# Side-chain substitutions in a minibinder for an AsnC family regulator

The binder covers a mostly helical surface of an AsnC family transcriptional regulator from the Parcubacteria group, where hydrophobic side chains lie next to polar and charged ones.

Target sequence: MRQFLKVPQRIHNAVILMTDLAEHGRDGILVSLNEVAERNGLSRGFLEKIAVLLKEAGLIEARRGASGGYVLSRSAKHITISDIVTAVEGPMAFIDCLGGGSCNMSSKCSTRQVWANVQKRVEESMTEMTLADVLGRSSDL

Starting 68-residue binder: GRPEWEEVLREVLEHAREMMRNGESAISARFTFLVTLNALRKAAEGDEEAQEALRELRREFDRLLSDQ

Backbone model:
């Protein structure tokens, strides 16, 4: 079986929630978890669990009002992917080894060193990448 | 270029295709791809041939998403 960067579903859901808030919560517009769930085909229950963690980490704010909702606590360019991962999974422990000792291989030996270097760099990448990069607001990628 | 880089790039793109075939969110596919791409760019620092291959990989990925 090919081993590739394995991102836990909680991380995927958190990134989806954060990008939806960044896209639809501009100019003080609140975004409800129902709206996020409907737009993205996600379970409201999973989003509620994720939202608690993101709020406790200070990445989103719950606002009260007629409909209630959430906004990002700060600009997408100031929220790193590492911030999101740490909020929902804790320190960067979610990345599985990409073909280490237990995985014989998505790939031949000739690519193993490339993938080992990639694995080493993933944590650095997530510390440097921002939510804005995922949204495509940076042309560097 | 280098055969090991070509194989790695093919694996990355095929993983993105697999995520989309499995009905995973385009945001999830983009997130996973961009994290991987940025890590590859760091691993390829100082290797212009690899960097050019990575730019082509990004273009192929963008085409993949626009076909949705």
């Amino acid at each position: 079986m090919r081993q590739f960067l394995k991102v836990p579903q909680r991380i995927h859901n958190a990134v989806i929630l954060m990008t939806d808030l960044a896209e639809h919560g501009r100019d003080g517009i609140l975004v409800s978890l129902n709206e996020v769930a409907e737009r993205n085909g996600l379970s409201r229950g999973f989003l509620e669990k994720i939202a608690v963690l993101l709020k406790e980490a200070g990445l989103i704010e719950a606002r009260r009002g007629a409909s209630g909702g959430y906004v990002l606590s700060r600009s997408a360019k100031h929220i790193t992917i590492s911030d999101i991962v740490t909020a929902v999974e804790g320190p960067m422990a979610f990345i599985d080894c990409l073909g280490g000792g237990s995985c014989n291989m998505s790939s031949k030996c000739s690519t193993r060193q490339v993938w080992a270097n990639v694995q080493k760099r993933v944590e650095e990448s997530m510390t440097e990448m921002t939510l804005a990069d995922v949204l495509g607001r940076s042309s560097d990628l | 270029g280098r055969p090991e880089w070509e194989e790695v790039l093919r694996e990355v793109l095929e993983h993105a295709r697999e995520m989309m075939r499995n009905g995973e969110s385009a945001i999830s596919a983009r997130f996973t791809f961009l994290v991987t791409l940025n890590a590859l760019r760091k691993a390829a620092e100082g290797d212009e041939e690899a960097q050019e291959a990575l730019r082509e990989l990004r273009r192929e990925f963008d085409r993949l998403l626009s076909d949705q």

The binder's second helix makes most of the contacts, running from target His12 and Ile16 across to Arg121, Ser125 and Glu128. Its first helix lies near target Val114 and Trp115. All structures and binding effects described here come from prediction rather than experiment. Each mutant is compared with the parent sequence, meaning the best binder up to that point.

## Glu4→Ser and Asn38→His

This mutant is more likely to bind, by the model, and becomes the parent sequence. In the second helix, His38 keeps the asparagine's hydrogen bond to target Ser125 and adds one to Glu128, plausibly because its ring offers two polar nitrogens. Ser4, in a loop, trades target Val114 for Thr111. Either substitution could account for the gain.

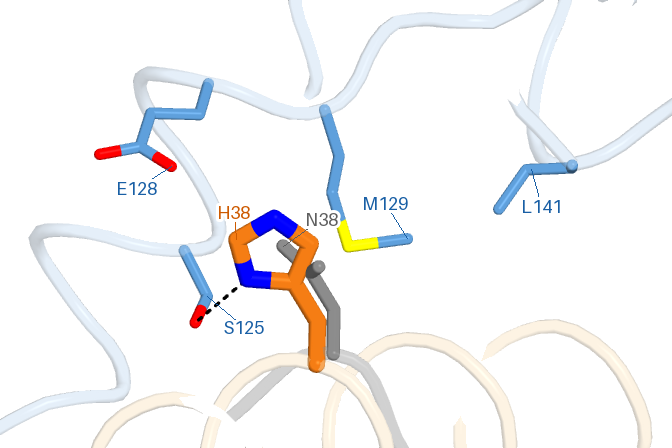
Asn38→His beside target Ser125, Glu128, Met129 and Leu141, with the old side chain gray, the new one orange and target residues blue. Here and below, any dashes link polar atoms that lie close in one sampled model; a bond that most other predictions lack is treated as absent in the text.

## Val8→Ile, Glu11→Ala and His38→Lys

Together these are predicted to be very harmful, and the parent sequence stays. No reliable bound structure emerges, so only the old contacts offer clues. Alanine cannot make Glu11's hydrogen bond to target Trp115, and a flexible lysine may not reproduce the ring's bonds to Ser125 and Glu128.

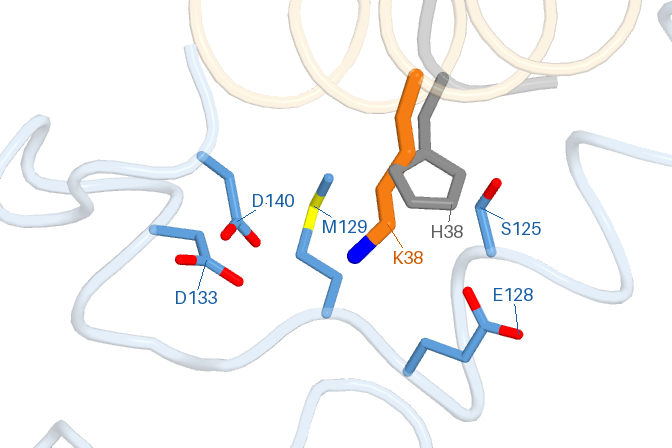
His38→Lys near target Ser125, Glu128 and Met129.

## Val8→Ile, Met19→His and His38→Leu

The model finds this mutant far less likely to bind, again without a dependable placement, and it is dropped. Met19 only grazes target His12 in the parent sequence, whereas leucine at 38 gives up side-chain hydrogen bonding. Losing His38 is a reasonable suspect, but both mutants lacking it also carry Val8→Ile.

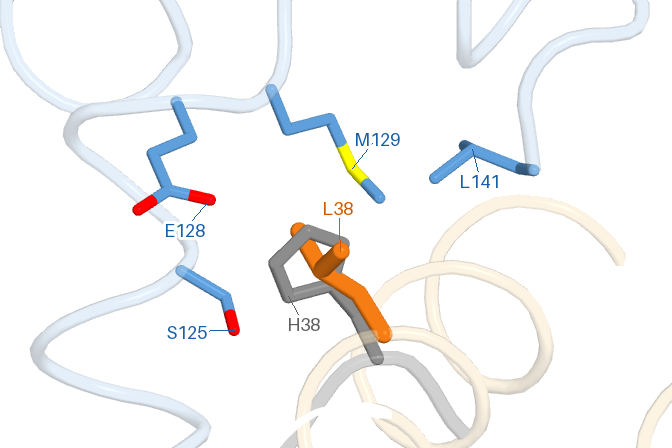
His38→Leu near target Ser125, Glu128, Met129 and Leu141.

## Trp5→Tyr and Ile27→His

A large predicted loss rules out this pair. Tyr5 keeps target Val114 and adds Val118. In the second helix, Ile27 rests against target Ile16 and Thr19, but histidine leaves Ile16 and hydrogen-bonds to Glu23. That bond may be poor compensation for hydrophobic packing.

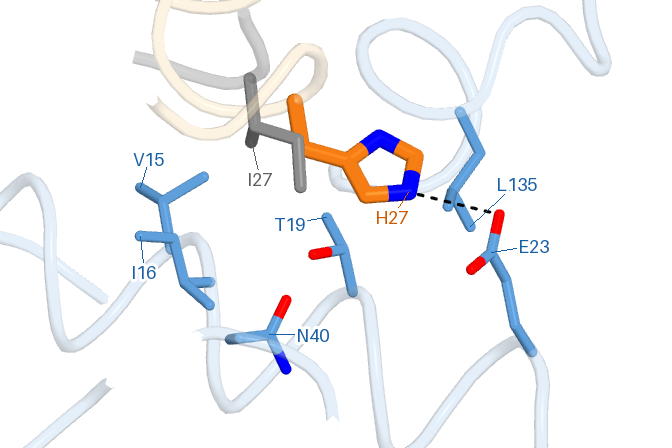
Ile27→His among target Ile16, Thr19 and Glu23.

## Trp5→Tyr, Val35→Leu and Ala39→Thr

This combination is predicted to be helpful and becomes the parent sequence. Leu35 meets the same hydrophobic target residues as valine (Leu5, Met126 and Met129), perhaps filling the space better. Thr39 adds contact with target Val118 and a side-chain hydrogen bond to Ser125, while Tyr5 makes little contact. The individual contributions are unresolved.

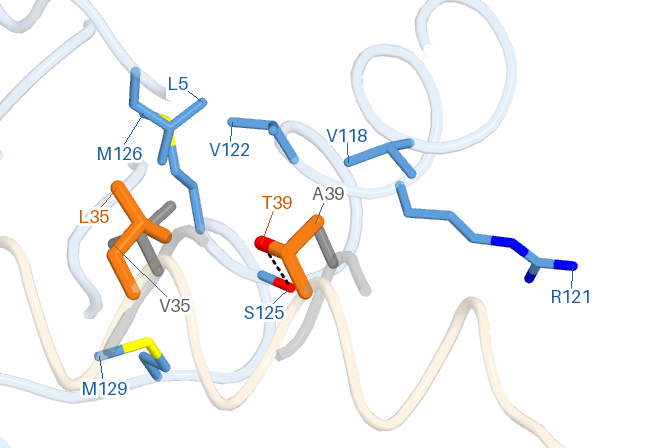
Val35→Leu and Ala39→Thr against target Leu5, Val118, Ser125, Met126 and Met129.

## Ser25→Val, Thr32→Tyr and Thr39→Met

Binding becomes much less likely, by the model, and the mutant is discarded without a credible bound structure. All three side chains grow. Ser25 and Thr32 only skim the target, but Thr39 sits against target Arg121 and Val122 and bonds to Ser125. Crowding at any of these positions is possible.

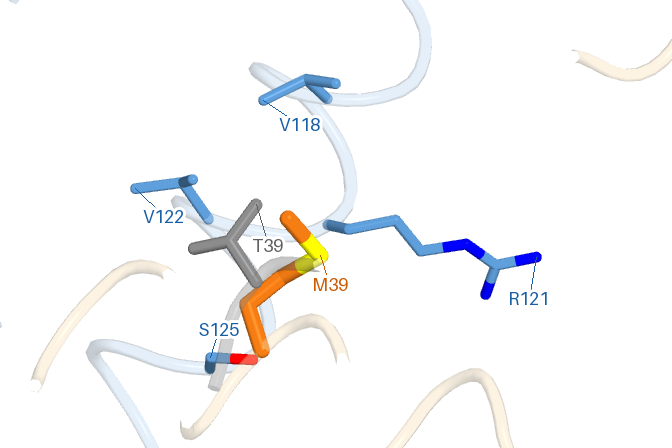
Thr39→Met beside target Val118, Arg121, Val122 and Ser125.

## Thr32→Asp

On its own, this substitution is predicted to be helpful, giving a new parent sequence. Threonine, in the second helix, scarcely reaches target His12. Aspartate hydrogen-bonds to it and also touches Val7, while binder Ser28 loses its own bond to His12. A carboxylate is a strong acceptor, so it may simply be the better partner for this histidine.

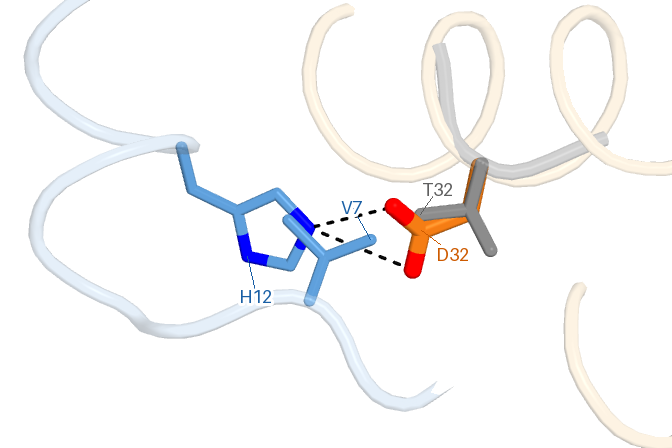
Thr32→Asp beside target Val7 and His12.

## Phe31→Trp, Leu34→Met and Ala43→Val

The prediction for this trio is harmful, so it is not kept. Phe31 occupies a hydrophobic patch of target Val7, Ile11, Val15 and Ile81. The larger tryptophan loses the first two, reaches Met126 and Val134, and hydrogen-bonds to His12. Met34 and Val43 both gain contacts. A poorer fit of the ring is one possible explanation.

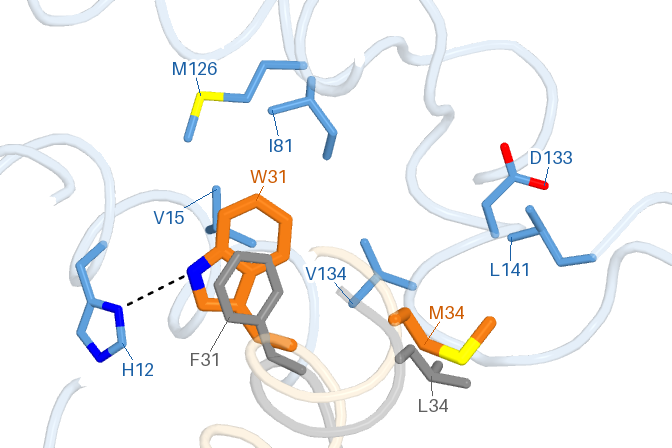
Phe31→Trp and Leu34→Met near target His12, Val15, Ile81, Val134 and Leu141.

## Leu34→Phe, Lys42→Met and Arg58→Gln

By the model, this mutant is far less likely to bind, and the parent sequence stands. Met42 gives up lysine's salt bridges to target Glu124 and Glu128. In the third helix, Gln58 loses arginine's packing and hydrogen bond to target Leu141. Phe34 remains peripheral. The lost polar contacts may matter, though these substitutions cannot be separated here.

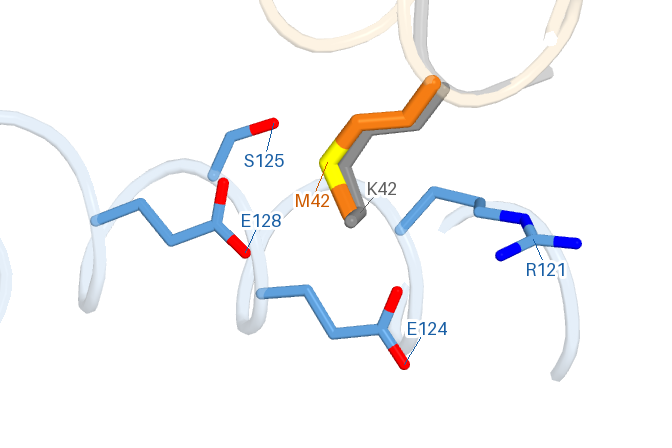
Lys42→Met near target Arg121, Glu124, Ser125 and Glu128.

## Val8→Gln, Glu24→Gln and Lys42→Arg

These substitutions are predicted to be harmful and are left behind. Arg42 preserves the salt bridges to target Glu124 and Glu128, although the backbone bond to Arg121 disappears. Gln8 gains contact with target Phe4, and Gln24 stays marginal. The contacts do not clearly explain the decline.

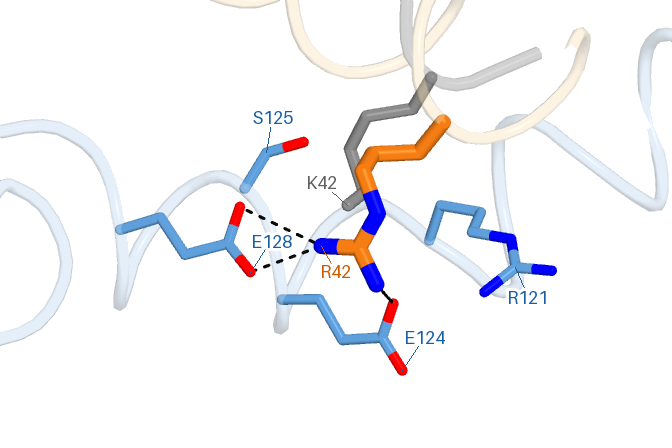
Lys42→Arg facing target Glu124 and Glu128.

## Pro3→Glu and Ile27→His

Predicted binding suffers badly, and neither substitution is retained. Position 3 has no lasting target contact with either side chain. His27 again abandons target Ile16 for Thr19 and Glu23, this time touching Leu135 too, which makes it the likelier cause.

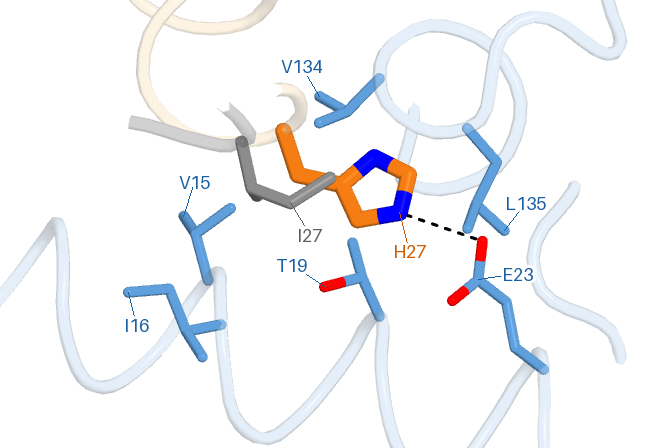
Ile27→His among target Ile16, Thr19, Glu23 and Leu135.

## Ser4→Pro and Ile27→His

This mutant is less likely to bind, by the model, and is set aside. Neither serine nor proline at 4 holds onto the target, and His27 makes the same exchange of Ile16 for a bond to Glu23. The contacts do not show why the penalty is milder here.

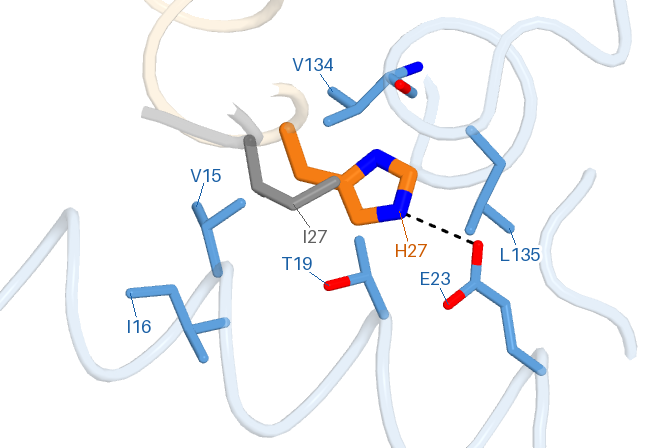
Ile27→His with target Ile16, Thr19, Glu23 and Leu135.

## Ile27→His

Alone, the substitution is predicted to be very harmful, so Ile27 stays. Histidine bonds to target Glu23 and touches Thr19 and Leu135, but loses Ile16. This isolates the effect of position 27 and suggests that its hydrophobic contact is worth more than an exposed hydrogen bond, which must compete with water.

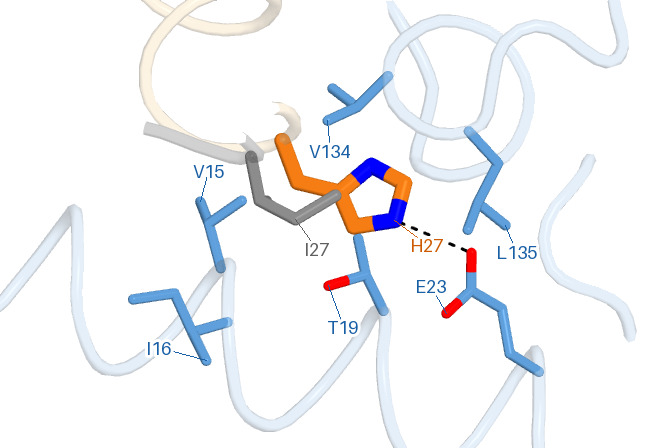
The single substitution Ile27→His near target Ile16, Thr19, Glu23 and Leu135.

## Val8→Asp and Glu11→Tyr

The pair is predicted to be harmless but no improvement, leaving the parent sequence in place. Val8 has no stable target contact by now. Asp8 touches target Trp115 and makes a backbone hydrogen bond with Arg2, while Tyr11 lies more fully against Arg2 and Phe4 than glutamate does. Extra first-helix contacts apparently add little.

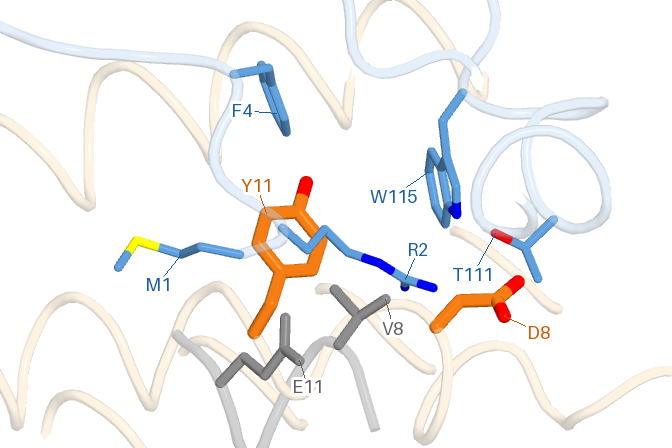
Val8→Asp and Glu11→Tyr near target Arg2, Phe4 and Trp115.

## Val8→Ile and Thr39→Ala

This mutant is about as likely to bind as the parent sequence, by the model, and does not replace it. Ile8 reaches target Trp115. Ala39 still contacts target Arg121 and Val122, and bonds to Ser125 through the backbone. The threonine hydroxyl therefore looks dispensable, unless Ile8 offsets its loss.

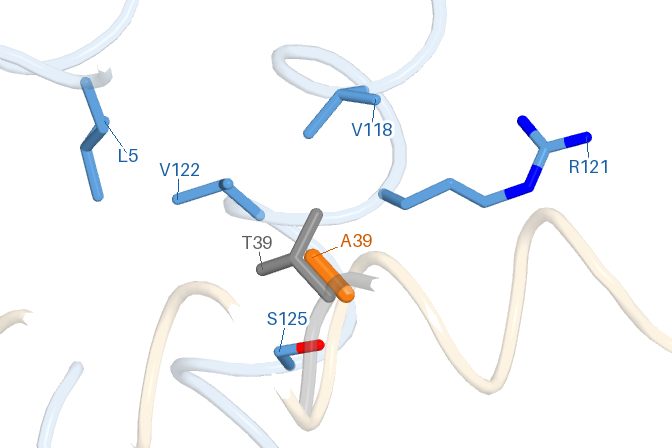
Thr39→Ala beside target Arg121, Val122 and Ser125.

## Lys42→Leu

The model rates this substitution harmless, with no gain to justify keeping it. Leucine loses the salt bridges to target Glu124 and Glu128 but rests against Arg121, Glu124 and Ser125, and binder Glu45 forms a salt bridge with Arg121. A positive charge at 42 thus seems optional, which shifts suspicion in the earlier Lys42→Met mutant toward Arg58→Gln or Leu34→Phe.

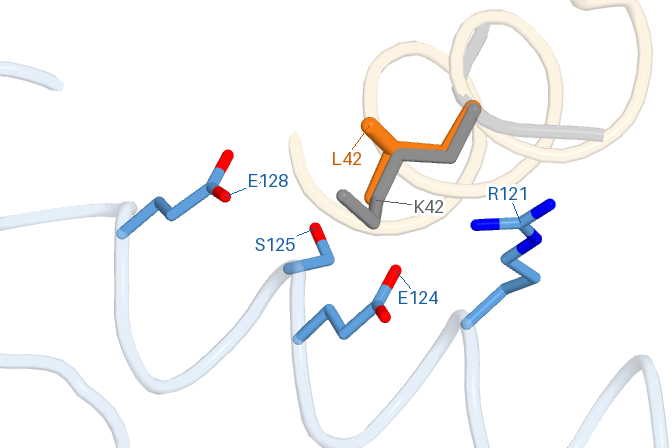
Lys42→Leu near target Arg121, Glu124, Ser125 and Glu128.

## What this target wants from a binder

The best design is the parent sequence established by Thr32→Asp, which also carries Glu4→Ser, Trp5→Tyr, Val35→Leu, Asn38→His and Ala39→Thr. By the model, it is far more likely to bind than the starting binder.

Final sequence: GRPSYEEVLREVLEHAREMMRNGESAISARFDFLLTLHTLRKAAEGDEEAQEALRELRREFDRLLSDQ

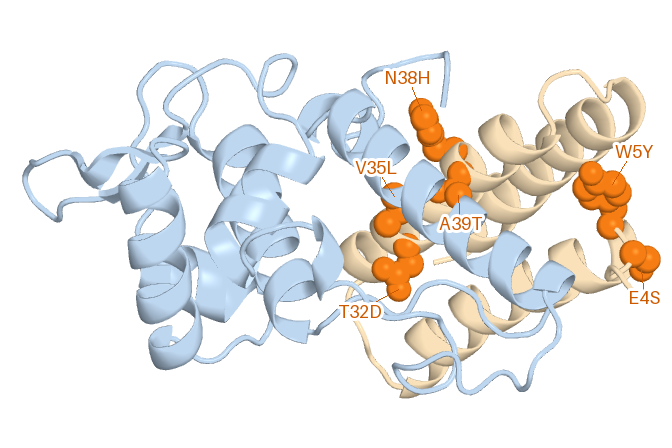
The final complex, with the target pale blue, the binder pale orange and side chains that differ from the start as orange spheres.

The predictions favor an interface carried by the binder's second helix. The clearest preferences, each supported by a single substitution, are hydrophobic isoleucine at 27 against target Ile16 and aspartate at 32 to hydrogen-bond with target His12.

Evidence from combined substitutions favors phenylalanine at 31 on the target's Val7, Ile11, Val15 and Ile81 patch, leucine at 35 against Met129, histidine at 38 bridging Ser125 and Glu128, and a small residue, threonine or alanine, at 39. Binder Arg30, Arg41 and Arg58 hydrogen-bond to the backbone of target Val134, Asp140 and Leu141, respectively, although none is tested alone. Position 42 accepts lysine or leucine, and extra first-helix contacts bring no clear predicted benefit.

Above all, the predictions argue against histidine at 27. More tentatively, they disfavor bulkier side chains at 31, 32 and 39, and the loss of His38 or Arg58.